Sequence changes in a nanobody against an Actinomycetota helix-turn-helix protein

The target was a helix-turn-helix type 11 domain-containing protein from Actinomycetota.

Target sequence, possibly one domain of the protein: MNRTARLYALVEELRAAAPRPLTVAALAARFEISTRTVQRDLQALMQTGVPVRTTPGRGGGWSIAPEMTLPRSTSPPMKPRH

Starting nanobody, numbered sequentially along the chain: QVQLVETGGGLVQAGGSLRLSCATSGFTISDAYGGWYRQAPGKERELVASITIDGNTNYADSVKGRFTISRDNAKNTISLEMNSLKPDDTAVYYCNILRFDGDGSSNWGQGTQVTVSS

All structures and binding outcomes described here were predicted by computation, and none was measured.

The T52P change, in the nanobody's CDR2, gave a large predicted loss. Thr52 had rested against Gln43 and Gln47 on a target helix, whereas the proline mutant could not be placed on the target with confidence. Proline has no backbone NH and restricts how the chain can bend, so it may have distorted the loop that faced this helix. The starting design remained the parent sequence, the design on which each new change was made.

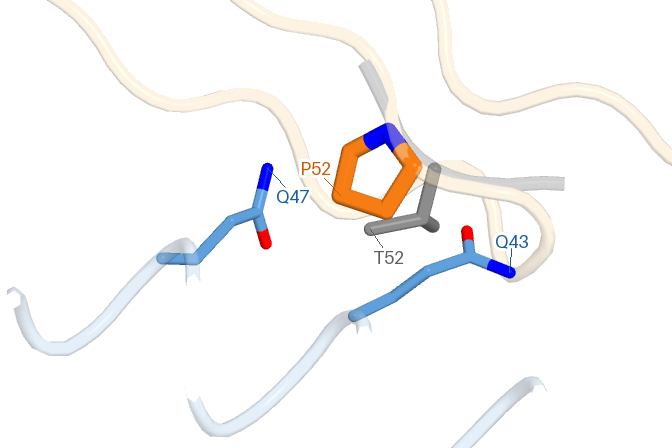
T52P overlaid on the parent's pose near target Gln43 and Gln47, with the old side chain in gray, the new one in orange and target residues in blue. The close-ups each come from a single predicted structure, whose polar contacts are dashed; some don't hold up in repeat predictions, and the text doesn't count them.

Y33M, in CDR1, left predicted binding essentially unchanged. Tyr33 had packed against the target's Gln43, Met46 and Gln47, and methionine reached the same residues. A flexible, nonpolar side chain could apparently cover this part of the helix without an aromatic ring or a hydroxyl. With no advantage to show, the change was not adopted.

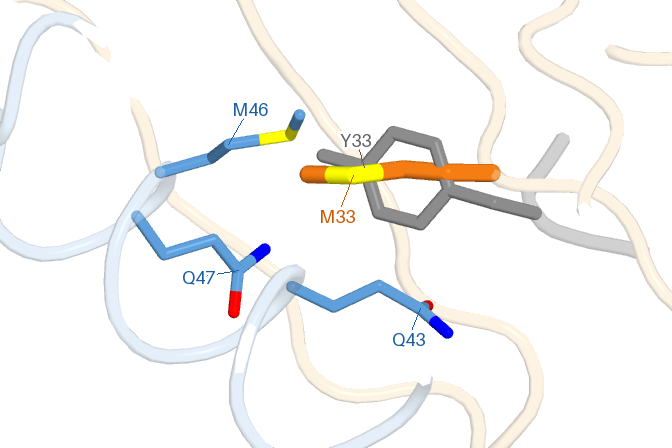
Y33M beside the target's Gln43, Met46 and Gln47.

The CDR3 mutant F100Y was expected to be a much weaker binder. Phe100 had lain against target Gln39, Leu42, Gln43 and Trp62, and its backbone had hydrogen-bonded to Gln39. No reliable pose emerged with tyrosine, which differs only by a hydroxyl at the tip of the ring. That group needs both room and a polar partner, and the hydrophobic surface of Leu42 and Trp62 may have offered neither. Phenylalanine stayed.

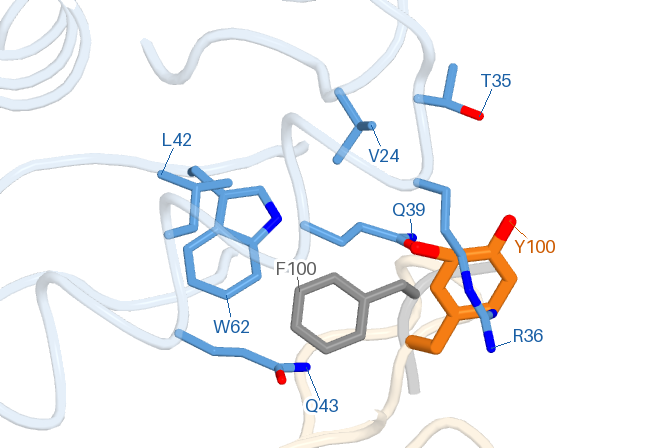
F100Y among target residues including Gln39, Leu42, Gln43 and Trp62.

With N58H in CDR2, there was no appreciable predicted gain or loss. Asn58 had touched the target's Gln47 and formed a hydrogen bond to its backbone, and histidine did both as well. Each side chain can donate a hydrogen bond from a nitrogen, which probably made them interchangeable here. The parent sequence kept asparagine.

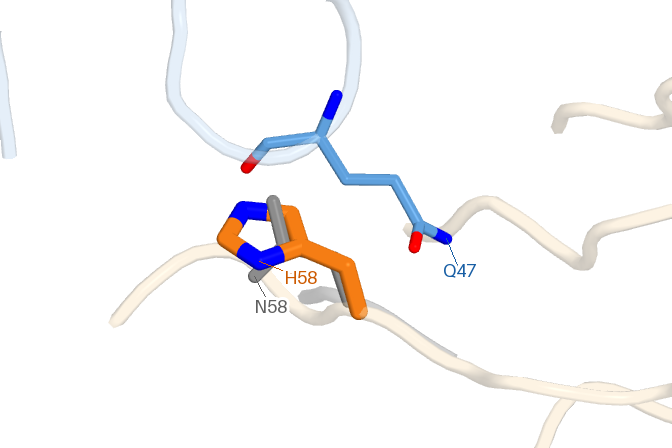
N58H next to Gln47 of the target.

Changing CDR3 residue Leu98 to asparagine, L98N, led to a predicted loss. The leucine had packed against Met46 on the target helix and against Thr54 and Trp62 on its strands. The mutant's position on the target was uncertain. Asparagine is close to leucine in size but polar, and burying its amide against methionine and tryptophan would likely cost hydrogen bonds to water with little in return. The change was dropped.

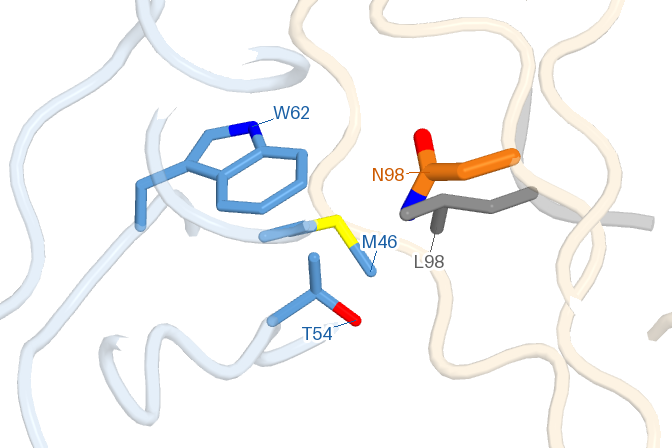
L98N with target Met46, Thr54 and Trp62.

Y33T came out as a large predicted loss and was discarded. The contacts that the nanobody's tyrosine had made with target Gln43, Met46 and Gln47 gave way to a model with no dependable binding pose. Methionine had been tolerated, so the missing ring was unlikely to be the whole cause. More plausibly, the short, branched threonine could not reach far enough to cover this surface.

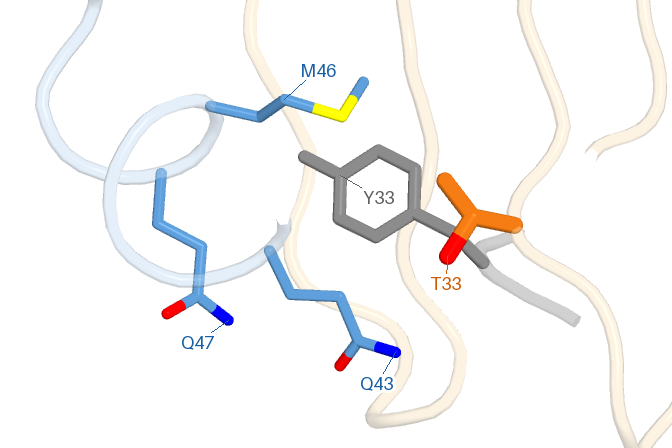
Y33T facing Gln43, Met46 and Gln47 of the target.

The Y33W mutant was expected to be a weaker binder than the parent sequence, though the drop was smaller than with threonine. It also lacked a trustworthy pose. Tryptophan had the reach to replace tyrosine against target Gln43, Met46 and Gln47, but its broad, rigid double ring may have been too bulky. Taken together, the variants suggested that position 33 needed a long side chain of moderate width. Tyrosine was retained.

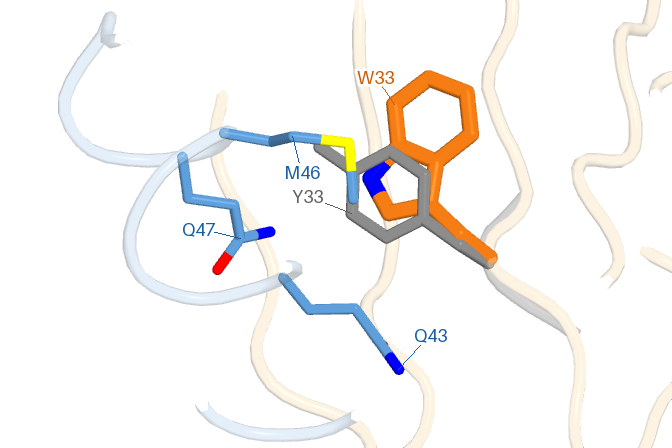
Y33W superimposed on the parent's pose, with target Gln43, Met46 and Gln47.

A large predicted loss followed the CDR2 change D54Y. The nanobody's Asp54 had leaned on target Arg40 and formed a salt bridge with it, and the tyrosine mutant yielded no convincing complex. Tyrosine can stack against arginine, but it cannot supply the complementary negative charge. The lost ion pair, perhaps together with the added bulk, was the likely cause, and aspartate was kept.

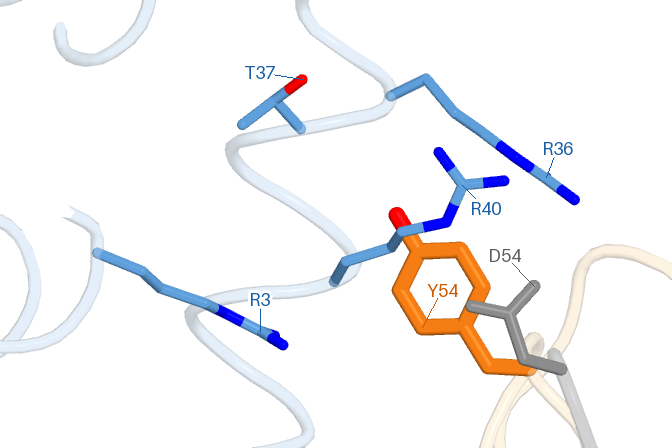
D54Y laid onto the parent's pose near target Arg3, Arg36, Thr37 and Arg40.

D103A, in CDR3, produced a predicted gain. Asp103 had sat against Gly57 and Gly60 in a target loop, with no salt bridge to make use of its charge. Ala103 packed against Pro56 and Gly60 instead, and its backbone formed a hydrogen bond to target Thr54. Elsewhere, the nanobody's Leu98 lost contact with Thr54. A small, neutral side chain probably suited this glycine-rich loop because it let the two chains settle together without partly burying a carboxylate. The D103A mutant became the parent sequence.

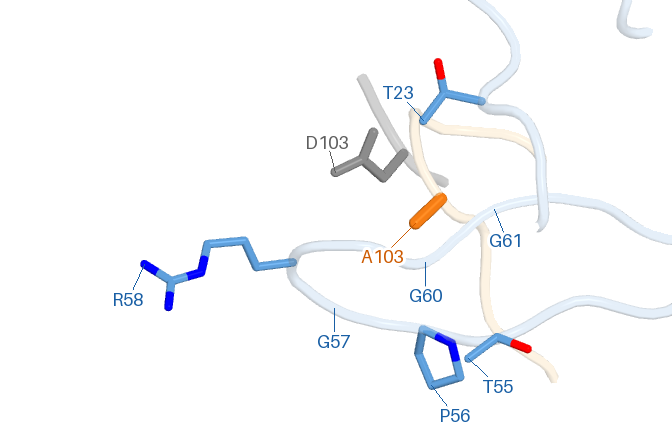
D103A beside the target segment that includes Thr55, Pro56, Gly57 and Gly60.

On this new parent, T52Q was expected to make a far weaker binder. The nanobody's Thr52 had been in contact with the target helix around Gln43, but with glutamine the placement of the complex became unreliable. Glutamine is polar like threonine, yet longer, and may have crowded the helix. Since proline had also fared badly, the position seemed to need a compact residue that preserved the shape of CDR2. The change was not carried forward.

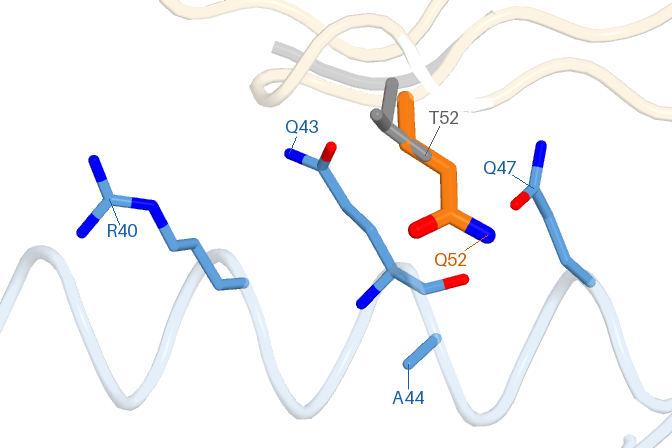
T52Q overlaid on the parent's pose, with target Arg40, Gln43, Ala44 and Gln47.

For G104L, also in CDR3, the result was a predicted loss. Gly104 had only grazed target Thr54, Pro56 and Trp62, while leucine packed against Thr54, Gly61 and Trp62. Its neighbors in the nanobody rearranged. Leu98 regained target Thr54, Phe100 picked up Val24 but lost Met46, and Ala103 traded Pro56 and Gly60 for Gly57. The added packing apparently did not pay for shifting a loop that already fitted, so glycine remained.

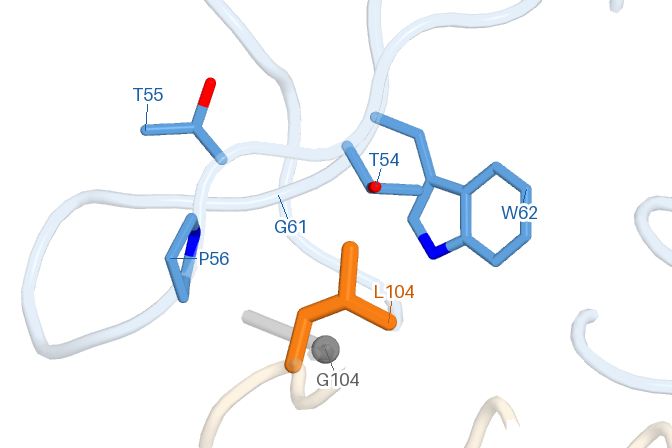
G104L with the target's Thr54, Pro56, Gly61 and Trp62.

G104F brought a large predicted loss and was also set aside. In place of glycine's light contact with target Thr54, Pro56 and Trp62, there was no well-defined pose at all. The outcome worsened from leucine to the larger, stiffer phenylalanine, which suggested that space was limited. CDR3 may also have depended on backbone angles that glycine adopts more easily than other residues.

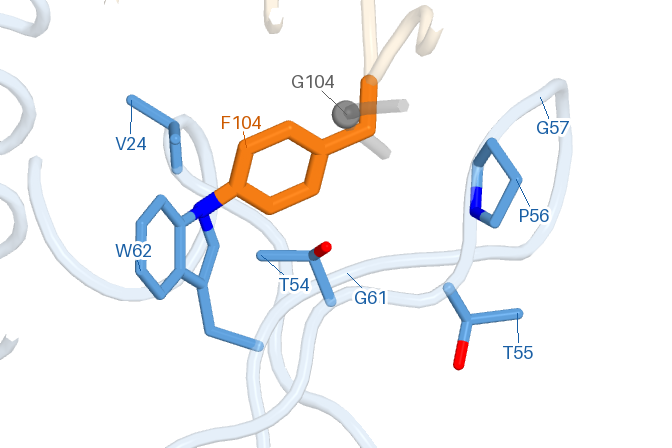
G104F near target residues including Val24, Thr54, Pro56 and Trp62.

The I51P mutant, altered at the start of CDR2, was expected to bind much more weakly. Ile51 had made only marginal contact with target Gln47, so direct contacts did not explain why the mutant could not be positioned reliably. In nanobodies this residue usually points inward and supports CDR2. Proline may have disturbed that support and displaced the neighbors that did touch the target. The parent sequence was unchanged.

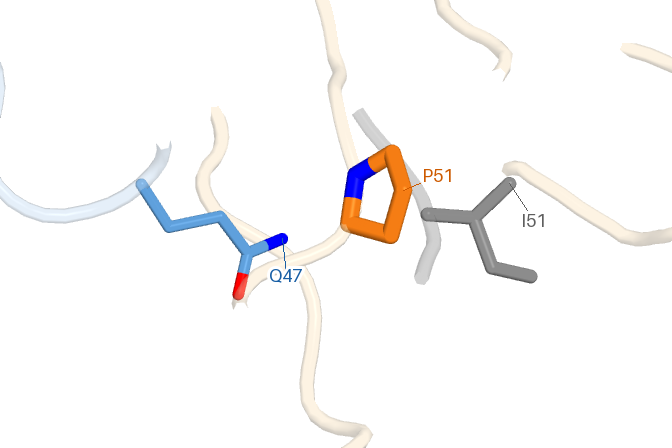
I51P placed on the parent's pose near target Gln47.

Reversing a charge in CDR1 with D31R resulted in a large predicted loss. In the parent sequence, Asp31 lay just within reach of target Arg36, Gln39 and Gln43, and in the starting design it had formed a salt bridge with Arg36. The arginine mutant had no credible pose. A long, positive side chain near Arg36 was probably repelled, which could matter even where direct contact was slight. Aspartate stayed in place.

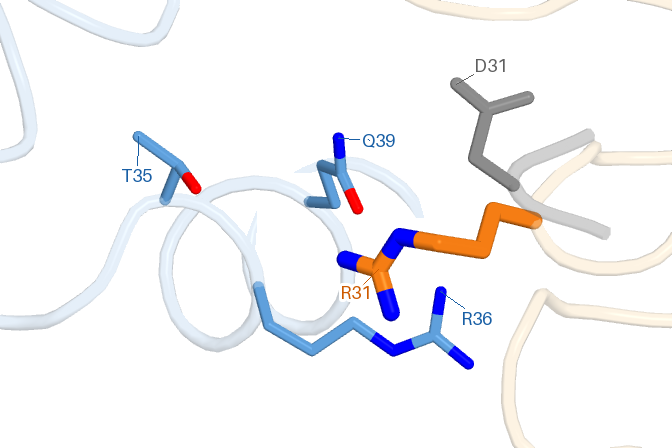
D31R overlaid on the parent's pose beside target Thr35, Arg36 and Gln39.

Y33M, now made alongside D103A, gave a predicted gain. Met33 again packed against target Gln43, Met46 and Gln47, just as tyrosine had, while the nanobody's Ile53 lost its contact with Arg36. These contacts did not account for the improvement. The flexible methionine may have fitted better once CDR3 had shifted, but the firmer lesson was that a change predicted to be neutral in one sequence could help in another. The mutant carrying D103A and Y33M became the parent sequence.

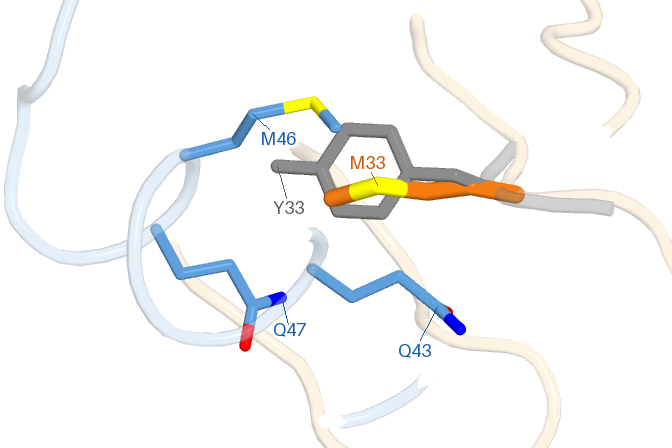
Y33M in the D103A background, with target Gln43, Met46 and Gln47.

With I53F in CDR2, the nanobody was expected to be a much stronger binder. Ile53 had packed against target Gln43 and made a backbone hydrogen bond to it. Phe53 kept both interactions and extended across Arg36, Gln39 and Arg40. Although these residues end in polar or charged groups, their hydrocarbon stems offer a surface for a flat ring, and arginine can also interact favorably with an aromatic face. This broader coverage of the helix probably explained the gain, and the change was kept.

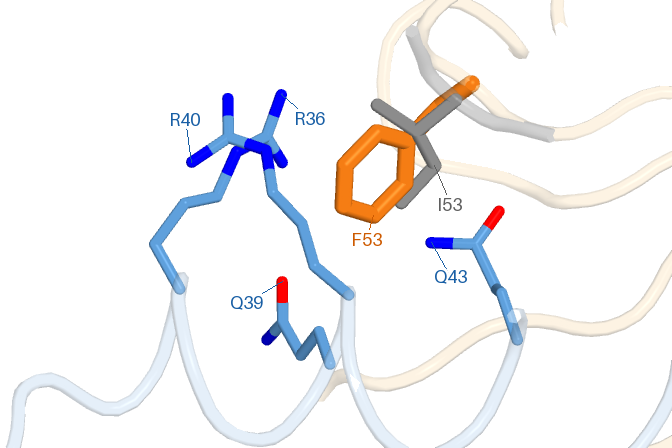
I53F against the target's Arg36, Gln39, Arg40 and Gln43.

The best design overall combined Y33M, I53F and D103A. It showed a large predicted gain over the starting nanobody, and its interface was modelled with confidence.

Final sequence: QVQLVETGGGLVQAGGSLRLSCATSGFTISDAMGGWYRQAPGKERELVASITFDGNTNYADSVKGRFTISRDNAKNTISLEMNSLKPDDTAVYYCNILRFDGAGSSNWGQGTQVTVSS

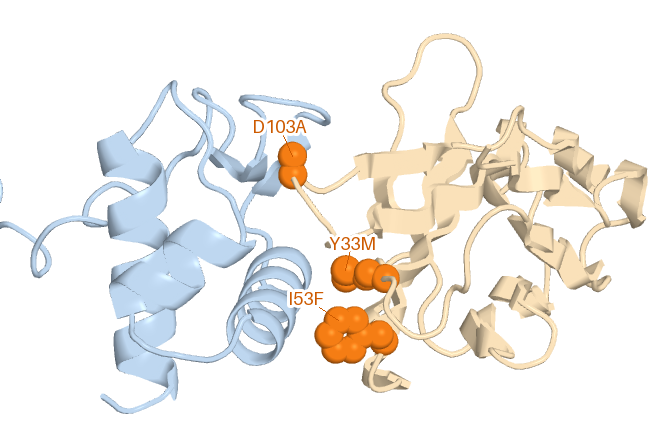
The whole final complex, with the target in pale blue, the nanobody in pale orange and the side chains that differ from the start as orange spheres.

The predictions favored a binder that covered the target helix from Arg36 to Gln47 and reached the adjoining strands and loop. At the arginine end, they favored nanobody Asp31 and Asp54, paired with target Arg36 and Arg40 respectively, and a phenylalanine at position 53 lying across that stretch. Further along, target Gln43, Met46 and Gln47 suited a long, slim side chain at position 33, preferably methionine in combination with Ala103. The compact Thr52 sat against target Gln43, while nanobody Ser50, Asn56 and Asn58 hydrogen-bonded to Gln47, with histidine equally acceptable at 58.

The hydrophobic patch formed by target Leu42, Met46 and Trp62 favored nonpolar partners, here Leu98 and Phe100. Beside target Thr54, Pro56 and Gly60, the predictions preferred small residues, with alanine at nanobody position 103 and glycine at 104. They argued against polar groups at 98 or on the ring at 100, a positive charge at 31, tyrosine in place of the acid at 54, and short or very bulky residues at 33. They also disfavored added bulk at 52 or 104 and proline at 51 or 52.